Designing an antibody against a Cro/CI family regulator

The target is a Cro/CI family transcriptional regulator from Oceanospirillales, or possibly one domain of it.

Target sequence: MNTYQKLLKRFDGNKSRVAKALGISQPAVTQWKGVIPRSQADRVDELTGGEISIAEIVRDHRRARQVRDK

Its site is mostly helical, combining acidic and nonpolar patches with a glycine-containing loop. The binder is an antibody Fv.

Starting design: VH: QVQLVQSGAEMKKPGSSVKVSCKASGGTDDSEKTDWVRQAPGQGLEWMGGIWTFLGTTKYAEKFQGRLTITADRATNTAYMELSSLRFEDTAIYYCARAARRRKPTRPLGYWGQGTLVTVSS VL: DIVMTQSPLSLPVTPGEPASISCRSNQSLENEIGIIYLNWYLQRPGQSPQVLIYFASNRFPGVPDRFSGSGSGTDFTLKISRVEAEDVGVYYCMQIMQIPDTFGPGTKVDIK

The two are predicted to dock like this:
Amino acid sequence: MNTYQKLLKRFDGNKSRVAKALGISQPAVTQWKGVIPRSQADRVDELTGGEISIAEIVRDHRRARQVRDK
Amino acid sequence: QVQLVQSGAEMKKPGSSVKVSCKASGGTDDSEKTDWVRQAPGQGLEWMGGIWTFLGTTKYAEKFQGRLTITADRATNTAYMELSSLRFEDTAIYYCARAARRRKPTRPLGYWGQGTLVTVSS
Amino acid sequence: DIVMTQSPLSLPVTPGEPASISCRSNQSLENEIGIIYLNWYLQRPGQSPQVLIYFASNRFPGVPDRFSGSGSGTDFTLKISRVEAEDVGVYYCMQIMQIPDTFGPGTKVDIK
Repeated sequence: MNTYQKLLKRFDGNKSRVAKALGISQPAVTQWKGVIPRSQADRVDELTGGEISIAEIVRDHRRARQVRDK
Repeated sequence: QVQLVQSGAEMKKPGSSVKVSCKASGGTDDSEKTDWVRQAPGQGLEWMGGIWTFLGTTKYAEKFQGRLTITADRATNTAYMELSSLRFEDTAIYYCARAARRRKPTRPLGYWGQGTLVTVSS
Repeated sequence: DIVMTQSPLSLPVTPGEPASISCRSNQSLENEIGIIYLNWYLQRPGQSPQVLIYFASNRFPGVPDRFSGSGSGTDFTLKISRVEAEDVGVYYCMQIMQIPDTFGPGTKVDIK
């Protein structure tokens, strides 16, 4: 389970609650396409008290880019 | 074990600037955020600002906006603060503090430097 | 800015006895998923601050279990179950909910 899935699970699958907690729109969360952007890494780390860390988010983002850039 | 070593004490005149370094040594670099906290003689702790070393993002307390600059050099694992337009009330011990990047917990400031006394006098 | 207060400001203690320090914020430090952005630090005489408790109730690794934190919302407590001589110093609560991060004024704990 990647960091996006963990974040969504903490909010019972509710993208609108995730968006509200981060101060962004729900469409922005949908446009993440299952990968937390680097620009939100510090906010997600802060929001979850480090349960979902910057390092884990960056790792997942890097892995997703490597698959996409083939 | 991570240790933070700061540059030595500084004697400065009003209107000048000071740059304080904070180098992490020992162990693996675990810092994701480096904060600067100062303490005037006989006073409590005051947060000044910080940098998320991986992201490069900085945040400053509003009272220091415009004269405080925080930077980091990841190659040397060193953070810096530079405070300009020094005044007598800037006389304080300046501490750097870091949270671990790869170890839990990642939010509390678990590692503190020894402090750098900056004295502003004419 | 979030204003932090502490009580008492000075706490004389007898070794072996319990001690309790209160911290209060003027805004809730708890987010919607239950994270409480309140940390406790000890500054021993002549030393840098050191973290004791993070997120109100979690001991930082290596901190003795005689230290405990509790509280929610705007009211927080640090307890020392049996004070030791090495526990003298100034205890600060610190909020990290809202920039600028702010400290309480400190509680000086000393042997009476």

Numbering runs sequentially along each chain. Antibody residues are marked heavy or light, and all others belong to the target. Initially, heavy CDR2 lies against Asp42, Ile54 and Val58, heavy CDR3 meets the loop from Gly49 to Glu51, and light CDR1 reaches Arg10, Phe11 and Leu47. All structures and binding effects here are computed, and none has been measured. Each step starts from, and is compared with, the working design, the best so far.

Heavy Phe54 rests against Val58, and heavy Leu55 against Ile54. What happens with heavy Phe54Met/Leu55Arg?

Prediction: The pair is predicted to destabilize the complex and is dropped. No reliable binding arrangement emerges. A flexible chain and a charge may suit this nonpolar patch poorly, though neither substitution is tested alone.

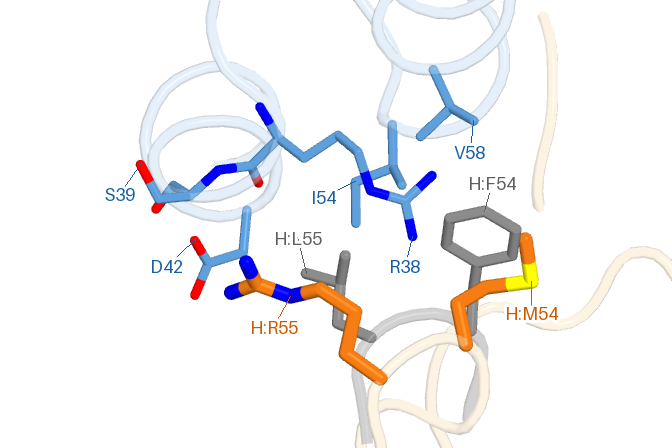
Heavy Phe54Met/Leu55Arg laid onto the earlier pose near Ile54 and Val58, with old side chains gray, new ones orange and target residues blue. Only one of the repeated predictions is pictured each time, with dashes for its possible hydrogen bonds; the text follows the consensus of the predictions, so the two can differ.

Heavy Arg101 only grazes Ala55. What does heavy Arg101Tyr do?

Prediction: Modelled stability stays about the same, so arginine remains. The tyrosine lies against Ile54 and Ala55, while heavy Lys104 loses its hydrogen bond to the Gly50 backbone. Gain and loss may cancel.

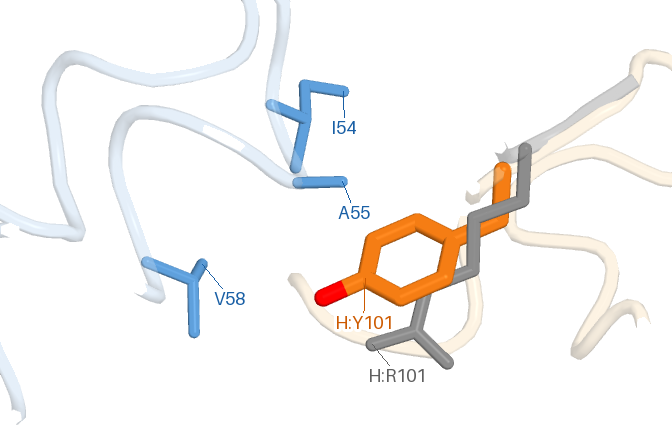
Heavy Arg101Tyr beside target Ile54, Ala55 and Val58.

Heavy Arg107 lies along Glu46 and Gly49, and light Glu32 touches Ala21. How does heavy Arg107His/light Glu32Trp fare?

Prediction: This step is predicted to destabilize the complex and is set aside. The antibody cannot be placed with confidence, so its contacts are unknown. Rigid rings may fit less easily than the flexible chains they replace.

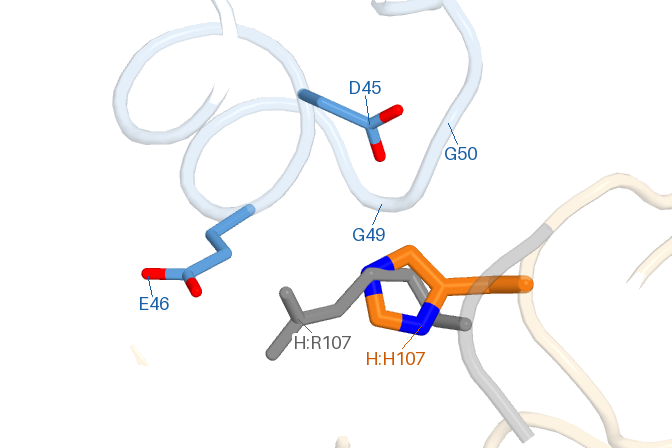
Heavy Arg107His near target Asp45, Glu46 and Gly49.

With the same contacts at stake, what about heavy Arg107Tyr/light Glu32Arg?

Prediction: These substitutions are also predicted to destabilize the complex, and the working design stands. The pose is again uncertain. Both attempts put a ring at heavy 107 and enlarge light 32, so either feature could be responsible.

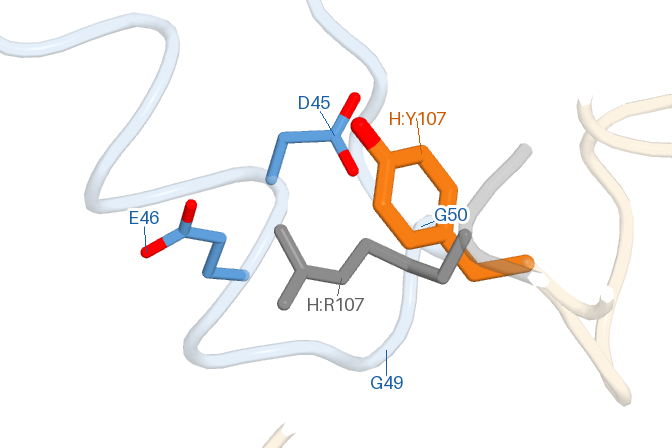
Heavy Arg107Tyr near target Asp45, Glu46 and Gly49.

Heavy Trp52 sits against Asp42 and Ile54, while heavy Pro108 has no lasting target contact. What follows from heavy Trp52Tyr/Pro108Tyr?

Prediction: The pair is predicted to stabilize the complex greatly, and both enter the working design. Heavy Tyr52 keeps the old contacts and adds packing and a hydrogen bond with Glu46. Heavy Asp30 now meets Ala55, and heavy Ser31 bonds to the backbones of Ile54 and Ala55, although heavy Lys104, light Ile35 and light Tyr37 give up some contact.

Tyrosine plausibly suits this mixed surface, offering a ring to isoleucine and a hydroxyl to glutamate. Heavy Tyr108 finds no steady partner, but it could contribute indirectly.

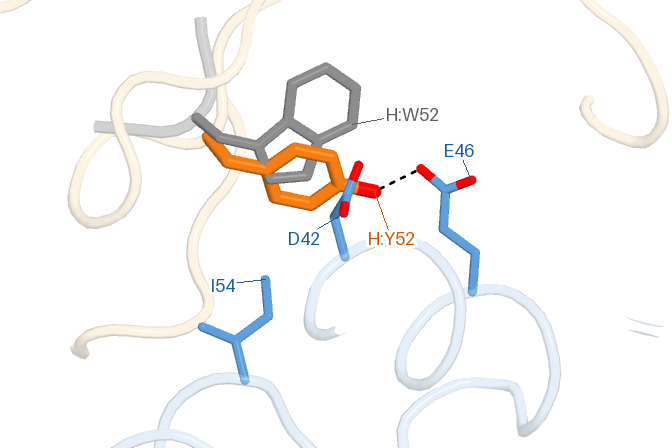
Heavy Trp52Tyr among target Asp42, Glu46 and Ile54.

Light Ile35 touches Thr48, and light Tyr37 hydrogen-bonds to the backbones of Glu46 and Leu47. What should we expect from light Ile35Tyr/Tyr37Arg?

Prediction: They are predicted to destabilize the complex severely, and neither is kept. Light Tyr35 contacts Glu51 instead, and light Arg37 bonds only to Leu47. Heavy Lys104 gains a salt bridge with Glu56, but heavy Leu55 leaves Asp42 and light Glu32 leaves Ala21. Such scattered changes suggest that the antibody has shifted.

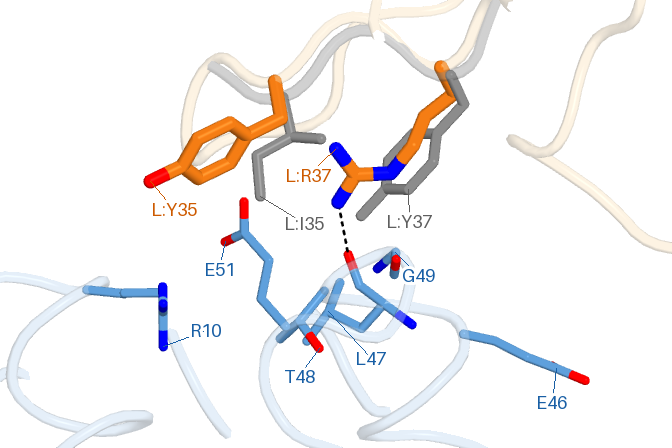
Light Ile35Tyr/Tyr37Arg near target Leu47, Thr48 and Glu51, with the old binder laid onto the new pose.

Light Glu32 currently touches both Phe11 and Ala21. How does light Glu32Leu compare?

Prediction: Leucine is predicted to destabilize the complex, so glutamate stays. The new side chain keeps Ala21 but loses Phe11, which may explain the cost. A nonpolar residue does not automatically fit nonpolar neighbours.

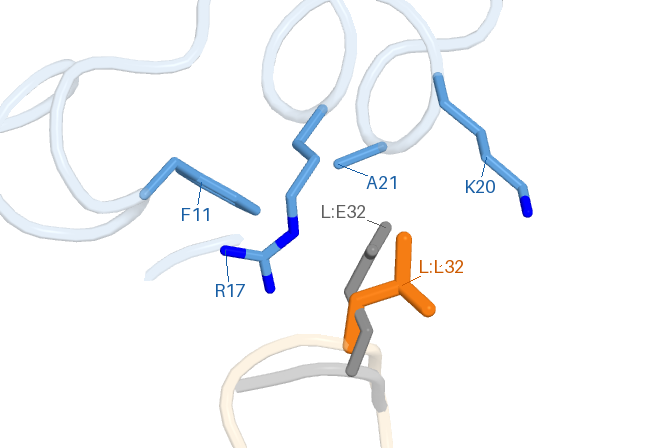
Light Glu32Leu near target Phe11, Arg17, Lys20 and Ala21.

Light Ile33 nestles against Arg10, Phe11 and Thr48, with its backbone hydrogen-bonded to Arg10, and light Ile35 also touches Thr48. What comes of light Ile33Asn/Ile35Met?

Prediction: A large destabilization is predicted, and both isoleucines stay. No dependable pose is found. Polar asparagine and flexible methionine may be poor replacements for branched hydrocarbon here, though their effects cannot be separated.

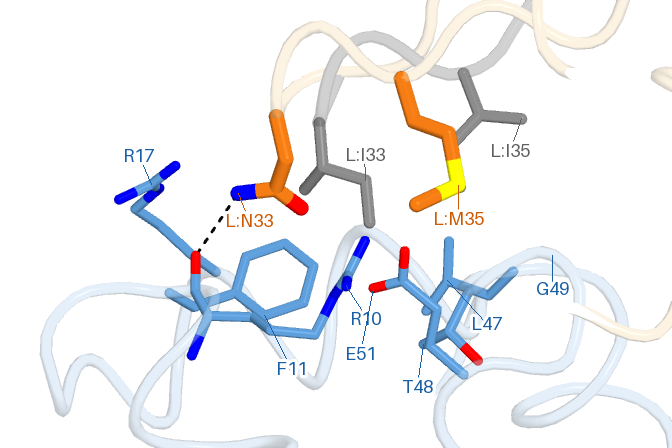
Light Ile33Asn/Ile35Met beside target Arg10, Phe11 and Thr48.

Light Tyr37 bonds through its hydroxyl to the backbones of Glu46 and Leu47. What happens when light Tyr37Phe removes that group?

Prediction: The substitution is predicted to stabilize the complex and joins the working design. Phenylalanine only brushes Glu46, Leu47 and Gly49, while heavy Arg107 gains a hydrogen bond to the Glu46 backbone. Burying a hydroxyl means stripping away water, and perhaps its bonds do not repay that cost when another donor is available.

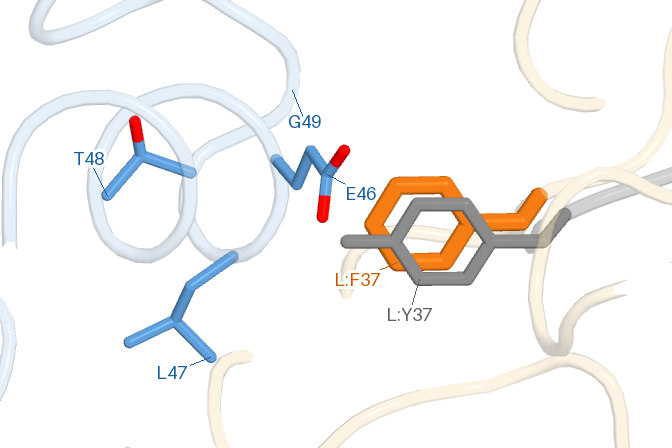
Light Tyr37Phe beside target Glu46, Leu47 and Gly49.

Heavy Tyr52 contacts Asp42, Glu46 and Ile54, and light Ile35 leans on Thr48. Where does heavy Tyr52Pro/light Ile35Leu lead?

Prediction: It is predicted to destabilize the complex sharply and is discarded. Light Leu35 still reaches Thr48, but heavy Pro52 holds no steady contact, and heavy Asp30 and heavy Ser31 let go of the stretch at Ile54 and Ala55. Losing tyrosine's ring and hydroxyl seems the likelier cause, although the leucine may contribute.

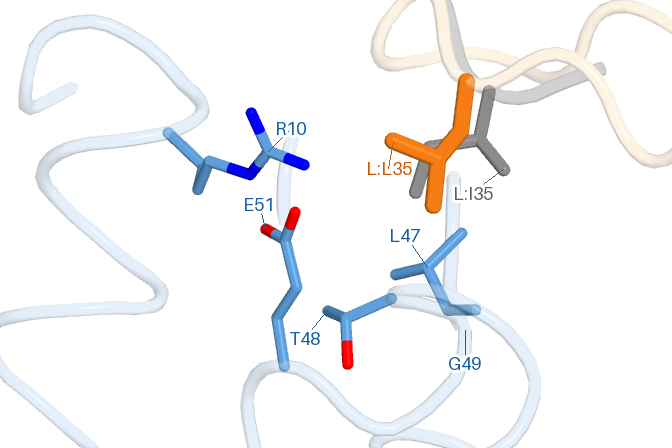
Light Ile35Leu near target Leu47, Thr48 and Gly49.

Heavy Pro105 makes only glancing contact with Gly49. What does heavy Pro105Arg bring?

Prediction: Arginine is predicted to destabilize the complex, so the working design is unchanged. It forms a salt bridge with Glu51, but heavy Asp30 and heavy Ser31 lose their hold around Ile54 and Ala55. Heavy Glu32 bonds to the Ala55 backbone while approaching the similarly charged Asp45. Those losses and that repulsion may outweigh the bridge.

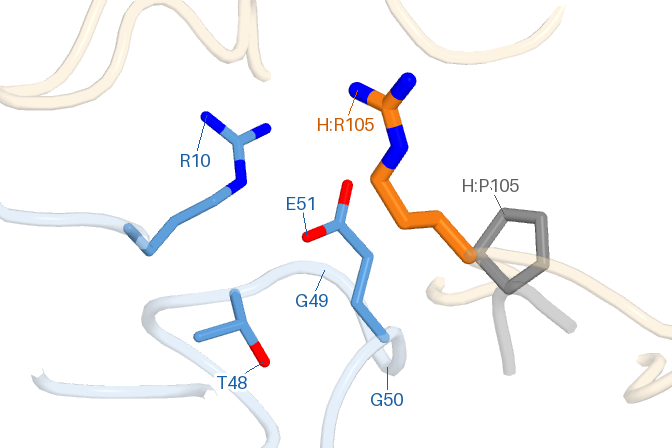
Heavy Pro105Arg near target Gly49, Gly50 and Glu51.

Heavy Pro105 still skims Gly49, while heavy Arg107 lies against Glu46 and Gly49 and bonds to the Glu46 backbone. What about heavy Pro105Arg/Arg107Ile?

Prediction: Together they are predicted to stabilize the complex, and both are carried forward. Heavy Arg105 packs and forms a salt bridge with Glu51, while heavy Ile107 has no persistent target contact. Heavy Arg101 pairs with Asp45, and backbone-to-backbone hydrogen bonds join heavy Lys104 to Glu51 and heavy Thr106 to Gly49. The bonds from heavy Ser31 to Ile54 and light Ile33 to Arg10 disappear.

Comparison with the previous step shows that isoleucine makes the difference when heavy Arg105 is present. It may ease the crowding of positive charges, letting heavy CDR3 settle along the target loop.

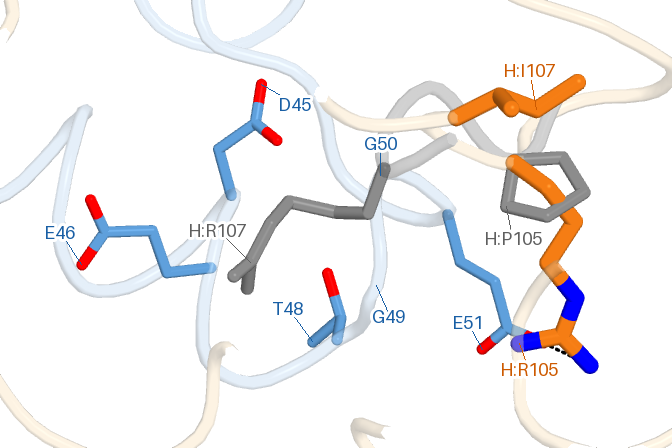
Heavy Pro105Arg/Arg107Ile near target Asp45, Glu46, Gly49 and Glu51.

Heavy Asp30 touches Ala55, and light Asn31 hydrogen-bonds to the Leu47 backbone. How does the complex respond to heavy Asp30Tyr/light Asn31His?

Prediction: The pair is predicted to destabilize it greatly and is dropped. With no trustworthy pose, contacts cannot explain why. One or both rings may be too bulky for places held by short polar side chains.

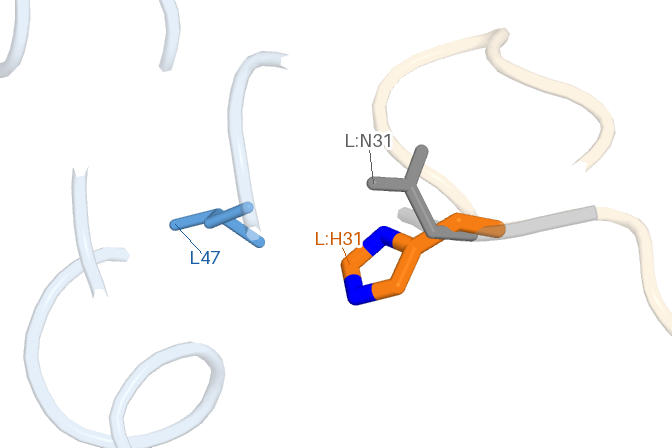
Light Asn31His beside target Leu47.

Heavy Thr106 hydrogen-bonds to Asp45 and, through its backbone, to Gly49. Light Glu32 touches Ala21. What is the effect of heavy Thr106Ser/light Glu32Pro?

Prediction: Computed stability is essentially unchanged, and neither is adopted. Serine keeps the backbone bond but loses the one to Asp45, while proline still meets Ala21. The Asp45 bond may be worth little, unless the substitutions offset each other.

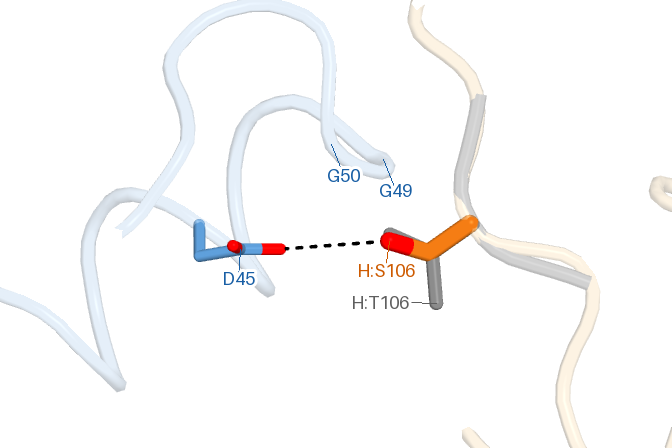
Heavy Thr106Ser near target Asp45, Gly49 and Gly50.

Heavy Thr34 has no regular target partner. Heavy Lys104 shares a backbone bond with Glu51 and sits near the positive Lys6. What does heavy Thr34Ile/Lys104Gly change?

Prediction: The complex is predicted to be about as stable as before, so the working design stands. Isoleucine finds no steady contact, and glycine preserves the backbone bond, which needs no side chain. Relief from repulsion may be balanced by the loss of the salt bridge between heavy Arg101 and Asp45.

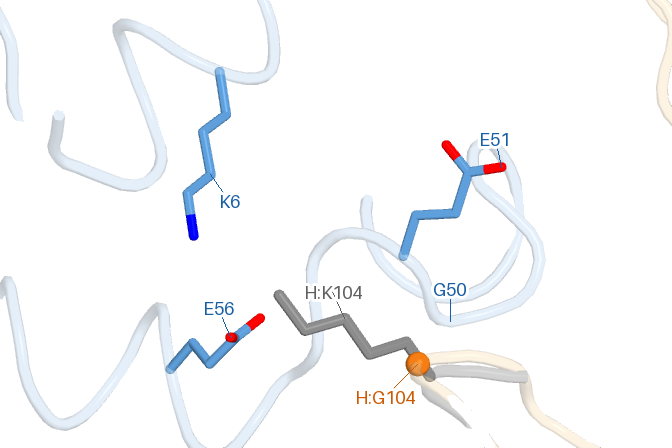
Heavy Lys104Gly near target Lys6, Glu51 and Glu56.

Heavy Tyr52 spans Asp42, Glu46 and Ile54 and hydrogen-bonds to Glu46, which heavy Tyr108 just brushes. What results from heavy Tyr52His/Tyr108Phe?

Prediction: This pair is predicted to destabilize the complex strongly and is not kept. Histidine retains only Ile54, and phenylalanine has no steady contact. Heavy Asp30 and heavy Ser31 lose Ala55, and heavy Leu55 loses Asp42, although heavy Phe54 gains Ile54. Histidine is probably too short to span the patch, but its effect is not isolated.

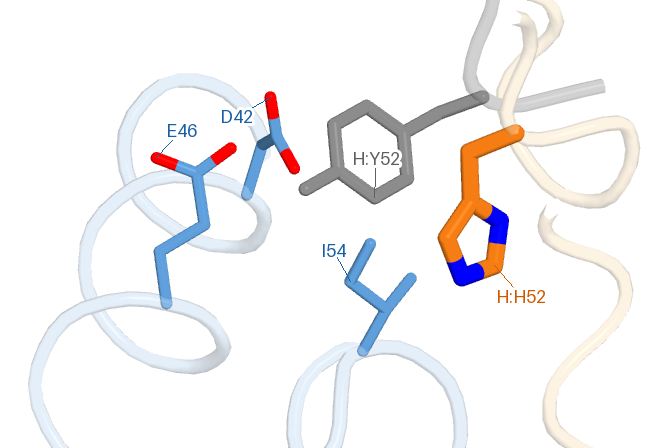
Heavy Tyr52His among target Asp42, Glu46 and Ile54.

The best design overall comes from the twelfth step and carries heavy Trp52Tyr/Pro105Arg/Arg107Ile/Pro108Tyr with light Tyr37Phe. Its interface is confidently modelled, and its complex is predicted to be far more stable than the starting one.

Final design: VH: QVQLVQSGAEMKKPGSSVKVSCKASGGTDDSEKTDWVRQAPGQGLEWMGGIYTFLGTTKYAEKFQGRLTITADRATNTAYMELSSLRFEDTAIYYCARAARRRKRTIYLGYWGQGTLVTVSS VL: DIVMTQSPLSLPVTPGEPASISCRSNQSLENEIGIIFLNWYLQRPGQSPQVLIYFASNRFPGVPDRFSGSGSGTDFTLKISRVEAEDVGVYYCMQIMQIPDTFGPGTKVDIK

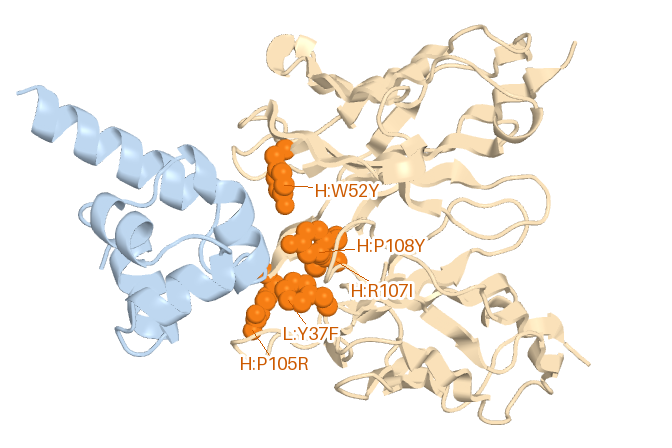
The final complex, with the target pale blue, the binder pale orange and side chains that differ from the start as orange spheres.

So what does this target want from a binder? The predictions favor tyrosine at heavy 52, reaching from Ile54 to Glu46, in a design that also has tyrosine at heavy 108. They favor nonpolar side chains at heavy 54 and 55 against Val58 and Ile54, and isoleucines at light 33 and 35 over Arg10, Phe11 and Thr48. Light 37 does better as phenylalanine than as tyrosine, while short polar residues at heavy 30, heavy 31 and light 31 meet Ala55 and the Leu47 backbone.

The acidic surface takes positive partners in the favored design: heavy Lys59 for Asp42 and Glu46, heavy Arg101 for Asp45, and heavy Arg105 for Glu51, with the heavy CDR3 backbone bonded along the target loop. The predictions argue against adding arginine at heavy 105 while heavy 107 remains arginine, and against leucine at light 32. On the evidence of paired substitutions, they also discourage shrinking heavy 52, putting polar groups into the nonpolar contacts, and placing rings at heavy 30 and light 31.